# Reading a Binding Site on BkdR, One Substitution at a Time

The target is BkdR, a bacterial transcriptional regulator of the operon for breaking down isoleucine and valine. The binder is an antibody Fv, a paired VH and VL. Every structure and every binding outcome described here is computed; nothing has been measured at the bench, so read each one as a model's expectation.

Target sequence: MHLLEEQGVIDGYVALLNPAAVDLRFTAFVRITLERQDKATVEHFAKEMEKAPEVLECHLMAGSYDYLLRVTVRDLDDYQRFQMETLTKIKGIRNVETEIPLKRIKQTTRLPI

Starting design: VH: EVQLQQSGPVLVKPGASVKISCKASGYFSNVWTIHWVRQSNGKSLEWIGRIFHLLEETSYKHNFKDKASLTVDKSSSTAYMELHSLTSEDSAVYYCARDHPGYWGQGTTLTVSS VL: QAVVTQESALTTSPGETVTLTCRSSTGAVTTSNYANWVQEKPDHLFTGLIAGTTFRPPGVPARFSGSLIGDKAALTITGAQTEDEAIYFCALSYSGISVFGGGTKLTVL

Folding the sequences together gives this model.
Amino acid sequence: MHLLEEQGVIDGYVALLNPAAVDLRFTAFVRITLERQDKATVEHFAKEMEKAPEVLECHLMAGSYDYLLRVTVRDLDDYQRFQMETLTKIKGIRNVETEIPLKRIKQTTRLPI
Amino acid sequence: EVQLQQSGPVLVKPGASVKISCKASGYFSNVWTIHWVRQSNGKSLEWIGRIFHLLEETSYKHNFKDKASLTVDKSSSTAYMELHSLTSEDSAVYYCARDHPGYWGQGTTLTVSS
Amino acid sequence: QAVVTQESALTTSPGETVTLTCRSSTGAVTTSNYANWVQEKPDHLFTGLIAGTTFRPPGVPARFSGSLIGDKAALTITGAQTEDEAIYFCALSYSGISVFGGGTKLTVL
Repeated sequence: MHLLEEQGVIDGYVALLNPAAVDLRFTAFVRITLERQDKATVEHFAKEMEKAPEVLECHLMAGSYDYLLRVTVRDLDDYQRFQMETLTKIKGIRNVETEIPLKRIKQTTRLPI
Repeated sequence: EVQLQQSGPVLVKPGASVKISCKASGYFSNVWTIHWVRQSNGKSLEWIGRIFHLLEETSYKHNFKDKASLTVDKSSSTAYMELHSLTSEDSAVYYCARDHPGYWGQGTTLTVSS
Repeated sequence: QAVVTQESALTTSPGETVTLTCRSSTGAVTTSNYANWVQEKPDHLFTGLIAGTTFRPPGVPARFSGSLIGDKAALTITGAQTEDEAIYFCALSYSGISVFGGGTKLTVL
């Protein structure tokens, strides 16, 4: 274990929490399109995403939209709050498209090694 | 800019049902919640219920659970409230409102008269 | 049944700071109650001023601010203007059910 950590093979340790037990019952996947792809707009967006605890993943996408977020919050009311307080404050967002998963078939951090 | 346009005033007899519409435009996001509120004779506002359009999930104040039915038509971005078994006590101005940042429709006057 | 209580009337003068409060019968108001403040002007003109306790939408004048003060939600108008004469309602959410207060009539003389 010590050698694997020094080599960077083990990146860290985290507990796997049951989301329902911590009242995080709502998940959304959010597609973001920016108004412009200039450096200032992209950097501002990235900084705001790093600050947002509700955003568990944020990926720059190749394709028809710019970013994909995975957002976890308490419920639908909390998602509306997140949208208004976090997303509407970010200058440079053109469009926000929310997709709500109906069923989680698989989600794992287990690598196929 | 968000705008909420409601259907026009309605005059009906006791026992009837009516359906009030609320058309939304100008959203930056495909996710919105519509609240329904009424105001009777200059009284305080009464919250009736809300609908989350994407999943069509509803919540109602207990005393309106059997009075009101909330629906949406996603293709036209229009929310509806159907009111059942109307009495003169249901005469009021009915408003739709978006939850954040709190844009309000112009109101729909409902008069229930024998 | 939760009851939301507001001052029935307040009087202020142009340029003064006035604070309206919103109390819950169930206990202290928290951010989980999503306090909303709505202004009613003559002819049933309703405008949302504050959402989610502190959020001021674009287009709402900066003199309006929302906060929690002690165990209540509060709307503060810093430097009141004559056009701020209106009725102000607060609403608190309880597990997805909203309850309005009776409204505060603000007079600006």

Residues are numbered sequentially along each chain. The starting design sits across a target helix (roughly Leu76 to Thr88) and a neighboring strand (Arg94 to Thr98). VH does most of the work. In its CDR1, Phe28, Ser29 and Asn30 line up along the strand around Val96, with Val31 against Tyr79 and Thr98. In CDR2, Arg50 forms a salt bridge with the target's Asp77, while Phe52, Leu54 and Leu55 cover Ile100, with Phe52 also reaching Leu76. In CDR3, Asp99 and His100 lie against Gln80 and Met84. VL adds Ser32 and Tyr34 near Arg74, and Phe55 against Met84 and Glu85.

## VH CDR1 and CDR3

The first step changes one residue at the start of VH CDR1. We are deciding which designs to keep, so may I ask whether the VH Phe28Gln variant should bind the target worse than the incumbent, here the starting design?

Prediction: Yes, worse than the incumbent, which stays as it was. Phe28 rests against the target's Thr88 and Val96 and shares a backbone-to-backbone hydrogen bond with Val96. With Gln28, the model no longer settles on a reliable way of docking. A likely reason is that polar glutamine is a weaker partner for valine than a greasy aromatic ring.

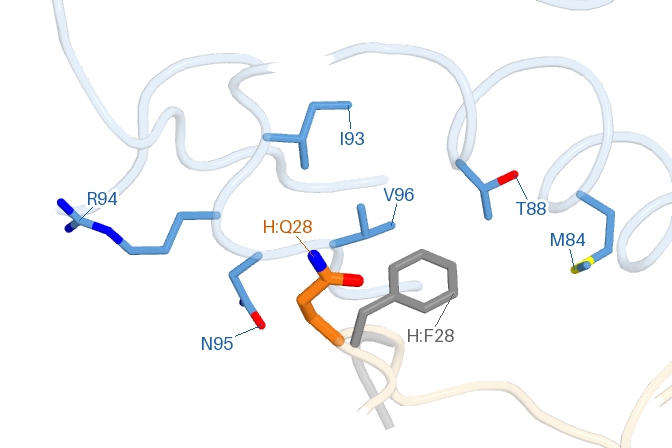
VH Phe28Gln near the target's Thr88, Asn95 and Val96, with the old side chain in gray, the new one in orange and target residues in blue. Only one of the repeated predictions is pictured each time, with dashes for its possible hydrogen bonds; the description keeps to bonds found in a majority of the models.

The next step moves to VH CDR3. Is the VH Pro101Ser variant worse at binding the target than the incumbent?

Prediction: No, it is equivalent, and the incumbent is kept. Pro101 makes only a glancing contact with the target's Met84, and Ser101 does the same. Nearby, VH Asp99 loses its contact with Gln80, without a visible penalty. Position 101 probably has too little contact with the target for this exchange to matter.

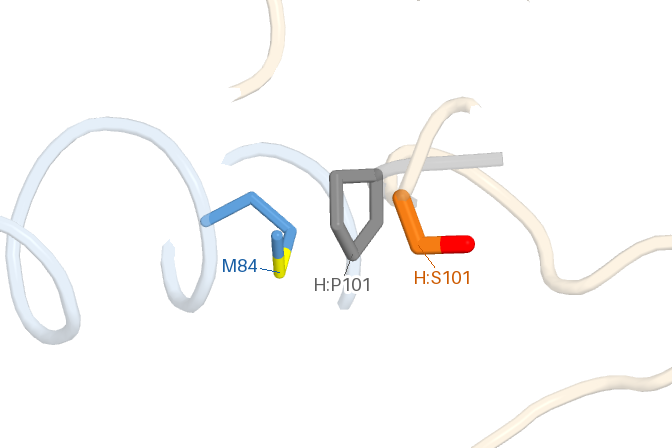
VH Pro101Ser beside the target's Met84.

The same position then receives a slightly bulkier polar residue. Can VH Pro101Thr be regarded as beneficial for engagement of the target?

Prediction: No, it is inconsequential, so the incumbent again stays. Thr101 has no lasting contact with the target, where Pro101 had only its light touch on Met84. Losing so little is expected to change little, which agrees with the serine result.

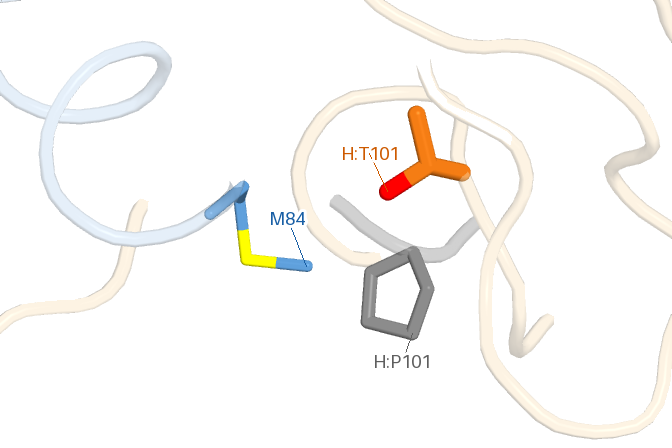
VH Pro101Thr beside the target's Met84.

## Across VH and VL

This step makes four substitutions together: VH Ser29Thr in CDR1, VH Arg50Leu and Phe52Val in CDR2, and VL Tyr34Asp in CDR1. Does the combination cost us anything in binding to the target?

Prediction: Yes, binding is lost, and by a wide margin; the incumbent is unchanged. Before, Ser29 hydrogen-bonds to Gln83 and touches Val96, Arg50 pairs with Asp77, Phe52 covers Leu76 and Ile100, and VL Tyr34 hydrogen-bonds to Arg74 while lying on Asp77 and Arg81. Afterward, no dependable docked arrangement remains. Leucine cannot replace arginine's charge opposite Asp77, which may contribute, but the four changes cannot be separated.

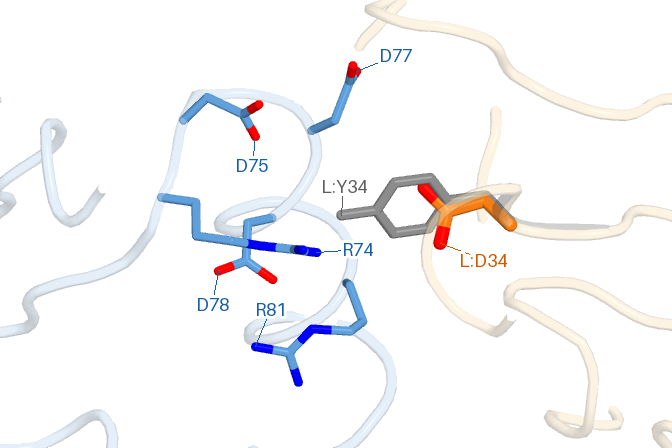
VL Tyr34Asp, laid onto the earlier design's pose, near the target's Arg74, Asp77 and Arg81.

Four VH substitutions come next: Phe28Gln and Val31Gly in CDR1, His53Tyr in CDR2 and His100Phe in CDR3. What is the net effect on binding when the incumbent is altered to give this variant?

Prediction: A net gain in binding, and all four substitutions are carried forward. Gln28 now only grazes Asn95 and Val96. Gly31 gives up valine's contacts with Tyr79 and Thr98, but its own backbone hydrogen-bonds to Gln80 and Gln83. Residue 53 has no steady target contact before or after, and Phe100 touches Met84 more lightly than His100 did. VH Leu54 gains a contact with Thr98, while Ser29, Asn30 and Asp99 each lose one. The new hydrogen bonds at Gly31 may help, but the contacts do not show which substitution is responsible. Phe28Gln is predicted to hurt on its own, so its presence here is no proof that it helps.

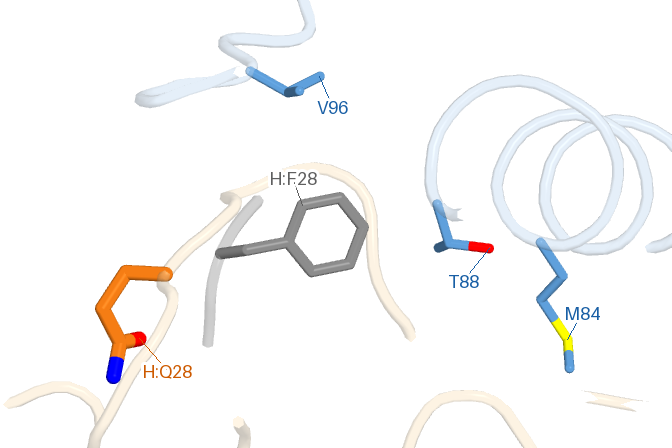
VH Phe28Gln, from the four-substitution variant, near the target's Met84, Thr88 and Val96.

Working from that new incumbent, another group of four touches both chains: VH Gly31Leu in CDR1, VH Phe52Tyr and Leu54Ile in CDR2, and VL Ser32Arg in CDR1. Predict the consequence of the combination for target engagement.

Prediction: Probably much weaker engagement, so the incumbent stands. It has Gly31's backbone bonded to Gln80 and Gln83, Phe52 on Leu76 and Ile100, Leu54 on Thr98 and Ile100, and VL Ser32 hydrogen-bonded to Arg74. None of these contacts can be read with confidence in the variant. Arginine at VL 32 would bring positive charge toward the target's positive Arg74, a plausible handicap, though the grouping hides each substitution's share.

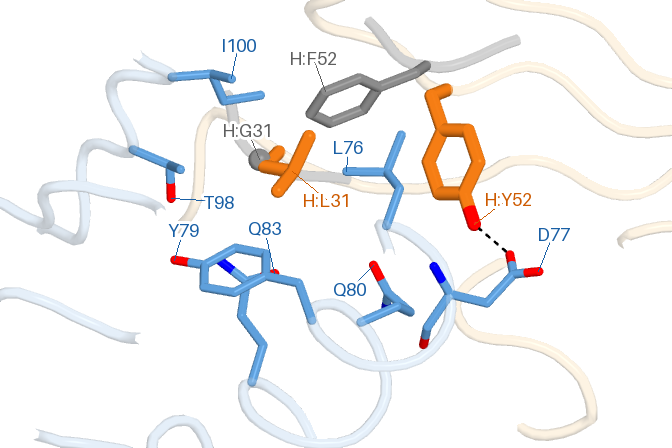
VH Gly31Leu and Phe52Tyr near the target's Leu76, Gln80, Gln83 and Ile100.

A single substitution now restores the starting residue at position 31 of VH CDR1. May I ask whether the VH Gly31Val variant should bind the target worse than the incumbent?

Prediction: Yes, far worse, and glycine is retained. The incumbent's Gly31 backbone bonds to Gln80 and Gln83; with Val31, the model finds no trustworthy docking. Valine's added bulk probably does not suit this close approach. Since valine was present in the starting design, the penalty seems to depend on the other residues now around it.

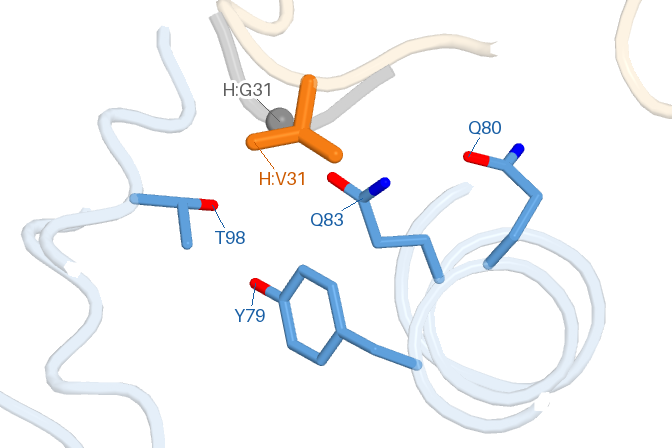
VH Gly31Val near the target's Tyr79, Gln80, Gln83 and Thr98.

The next group combines VH Leu54Tyr in CDR2 with three VL substitutions: Ser32Tyr in CDR1, Gly52Asp in CDR2 and Gly96Phe in CDR3. Is this variant worse at binding the target than the incumbent?

Prediction: Yes, it is far worse, and none of the four is adopted. Leu54 had covered Thr98 and Ile100, and VL Ser32 had hydrogen-bonded to Arg74. The two VL glycines were only lightly in contact, Gly52 with Glu85 and Gly96 with Asp77. The modelled docking falls apart in the variant. Aspartate at VL 52 would place negative charge near negative Glu85, a possible factor, but this step cannot assign the loss.

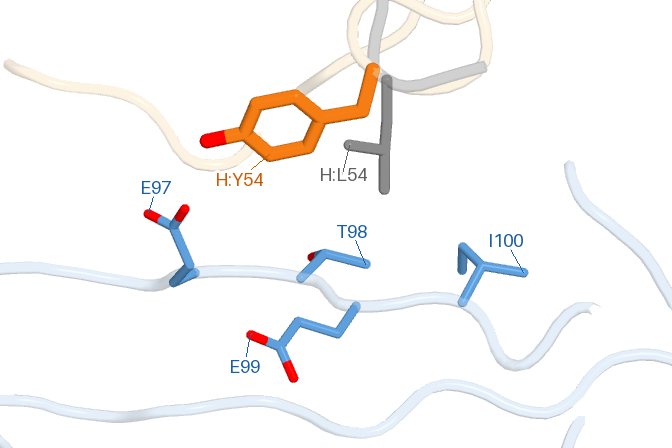
VH Leu54Tyr, laid onto the earlier design's pose, near the target's Thr98 and Ile100.

## Around the target's Leu76

Attention returns to VH CDR1, where Thr33 lies against the target's Leu76 in the incumbent. Can VH Thr33Phe be regarded as beneficial for engagement of the target?

Prediction: Yes, it is beneficial, and Phe33 is carried forward. It keeps the contact with Leu76, and VH Leu55 now reaches Leu76 as well. VL Tyr34 gives up a contact with Asp78. The likely advantage is phenylalanine's larger nonpolar surface, a better match for leucine than small, polar threonine.

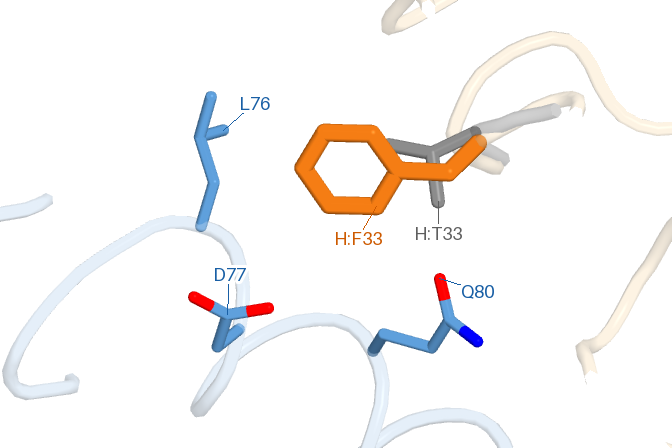
VH Thr33Phe near the target's Leu76, Asp77 and Gln80.

In the neighboring CDR2, Leu55 covers Leu76 and Ile100. Does VH Leu55Lys cost us anything in binding to the target?

Prediction: Yes, binding is lost, so Leu55 remains. Lys55 still lies along Ile100 but no longer meets Leu76. A charged lysine is probably less at home than leucine between two aliphatic residues.

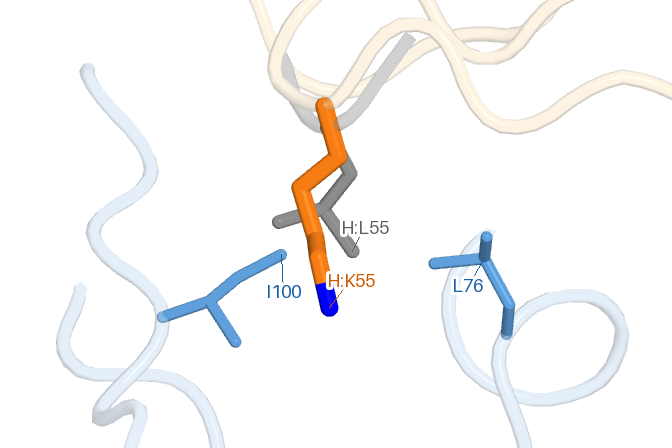
VH Leu55Lys near the target's Leu76 and Ile100.

## VH CDR1 along the target strand

In the incumbent, VH Ser29 only grazes the target's Gln83 and Val96. What is the net effect on binding when the incumbent is altered to give the VH Ser29Lys variant?

Prediction: A net gain in binding, making Lys29 part of the new incumbent. Lys29 forms a salt bridge with the target's Glu97 and a backbone-to-backbone hydrogen bond with Val96. VH Tyr27 also gains a contact with Ile93 and a backbone bond with Val96, and Asp99 meets Met84. The simplest explanation is charge: positive lysine suits negative Glu97.

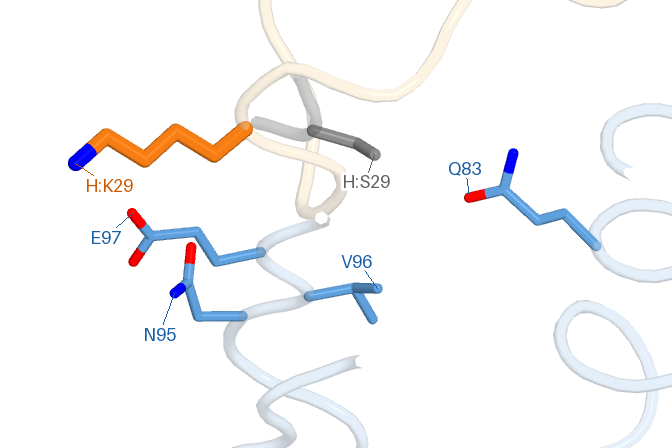
VH Ser29Lys near the target's Gln83, Val96 and Glu97.

Two positions along the same loop, Gly31 is tried as a long, charged residue. Predict the consequence of VH Gly31Arg for target engagement.

Prediction: Probably much weaker engagement, so glycine stays. Gly31's backbone hydrogen bond to Gln83 disappears, and Arg31 finds no steady target contact of its own. VH Trp32 picks up contacts with Phe26 and Leu76, including a hydrogen bond to Leu76's backbone, while Tyr27 loses its hold on Ile93 and Val96. The large arginine side chain probably cannot be accommodated without disturbing the loop, and the new contacts do not make up for it.

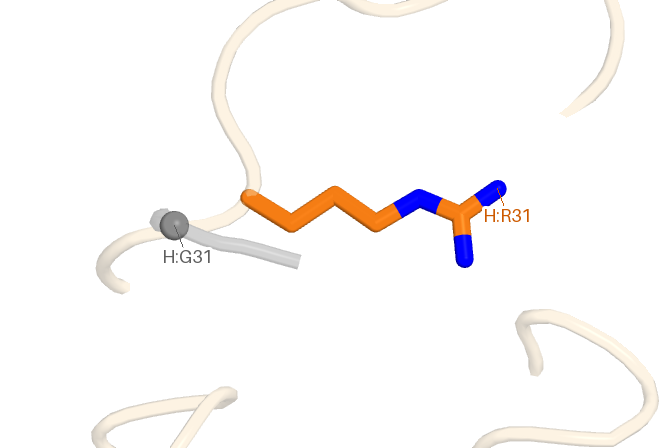
VH Gly31Arg, with the old binder laid onto the new pose and no target residue close enough to be drawn.

Position 29 is then tested with an aromatic residue in place of lysine. We are still choosing designs to keep, so should the VH Lys29Phe variant bind the target worse than the incumbent?

Prediction: Yes, worse than the incumbent, which keeps Lys29. Phe29 has no steady target contact, so the salt bridge with Glu97 and the backbone bond with Val96 both go. Tyr27 loses its contacts with Val96, and Asp99 its contact with Met84. Phenylalanine has no charge to offer Glu97, which probably explains part of the loss.

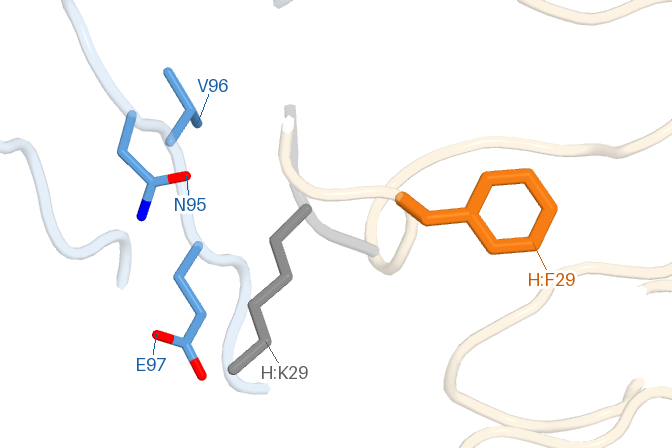
VH Lys29Phe near the target's Asn95, Val96 and Glu97.

## VH CDR2 and VL CDR1

Leu54, in VH CDR2, covers the target's Thr98 and Ile100. Is the VH Leu54His variant worse at binding the target than the incumbent?

Prediction: Yes, it is far worse, and leucine is kept. With His54, the computed complex loses any reliable docked arrangement. A polar ring is probably a poor substitute for an aliphatic side chain against isoleucine.

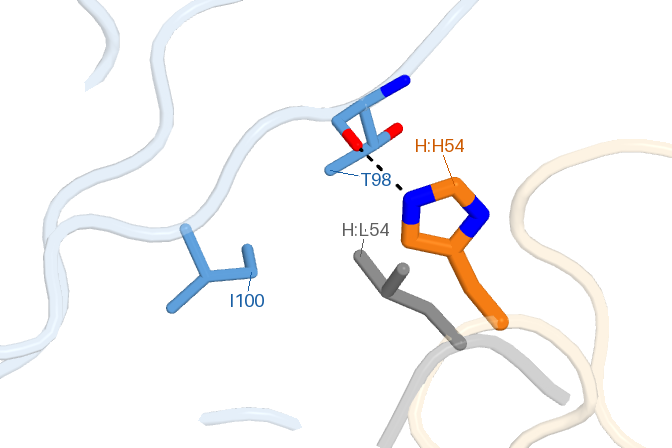
VH Leu54His near the target's Thr98 and Ile100.

On the light chain, Tyr34 in CDR1 lies on the target's Asp77 and hydrogen-bonds to the backbone of Asp78. Can VL Tyr34Arg be regarded as beneficial for engagement of the target?

Prediction: No, it is inconsequential, and Tyr34 stays. Arg34 keeps the contact with Asp77 but loses the bond to Asp78 and comes close to the target's Arg74, which carries the same charge. Attraction to negative Asp77 may offset that repulsion.

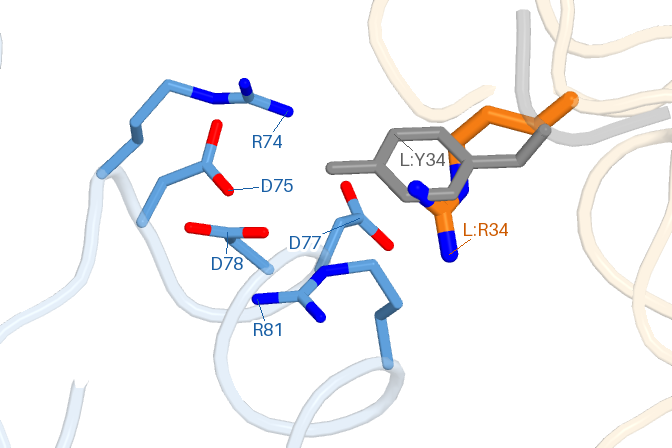
VL Tyr34Arg near the target's Arg74, Asp77 and Asp78.

Back in VH CDR2, tyrosine is tried at position 54 by itself. Does VH Leu54Tyr cost us anything in binding to the target?

Prediction: Yes, binding is lost, again by a wide margin, and Leu54 remains. Its contacts with Thr98 and Ile100 give way to a complex the model cannot place dependably. Tyrosine's larger, partly polar ring probably does not fit where leucine does. Tyr54 also appeared in an earlier failed group, and this result suggests it could have been costly there too.

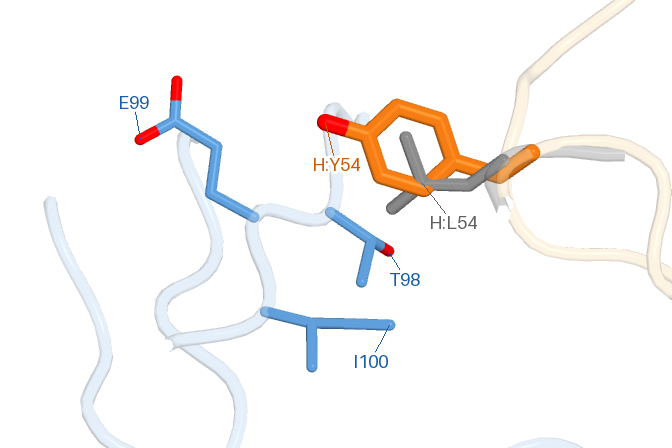
VH Leu54Tyr near the target's Thr98 and Ile100.

## The assembled interface

The overall best is the incumbent that gained Lys29. It differs from the starting design by six VH substitutions: Phe28Gln, Ser29Lys, Val31Gly, Thr33Phe, His53Tyr and His100Phe. It is predicted to bind far better than the start, with a confidently modelled interface.

Final design: VH: EVQLQQSGPVLVKPGASVKISCKASGYQKNGWFIHWVRQSNGKSLEWIGRIFYLLEETSYKHNFKDKASLTVDKSSSTAYMELHSLTSEDSAVYYCARDFPGYWGQGTTLTVSS VL: QAVVTQESALTTSPGETVTLTCRSSTGAVTTSNYANWVQEKPDHLFTGLIAGTTFRPPGVPARFSGSLIGDKAALTITGAQTEDEAIYFCALSYSGISVFGGGTKLTVL

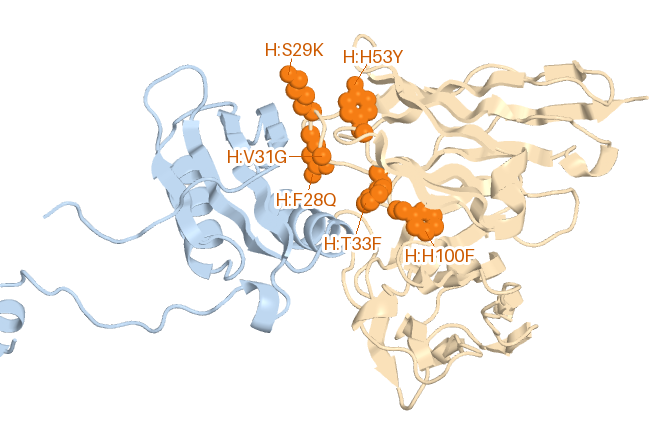
The whole final complex, with the target in pale blue, the binder in pale orange and the side chains that differ from the start as orange spheres.

## What this target wants from a binder

Along the strand, the predictions favor a positive side chain at VH 29 to meet Glu97: lysine is expected to beat both serine and phenylalanine. Beside it, Tyr27 and Asn30 also hold the strand in the final model, though neither was varied.

At VH 31, they favor glycine. Valine and arginine are each predicted to be far worse alone in the improved designs, and leucine appeared in a group that failed. Side chains here are best avoided, with the caution that the starting design tolerated valine in a different setting.

Around Leu76 and Ile100, nonpolar side chains are favored: phenylalanine at VH 33, and leucine at VH 54 and 55. Avoid histidine or tyrosine at 54 and lysine at 55. Phe52 and Arg50, the latter paired with Asp77, look worth keeping, but they were changed only within groups, so their individual value is unproven.

Elsewhere the guidance is looser. VL 34 accepts tyrosine or arginine about equally, and VH 101 tolerates proline, serine or threonine. Glutamine at VH 28 is predicted to hurt the starting design, yet it sits in the best one, so its merit there remains open, as do those of Tyr53 and Phe100.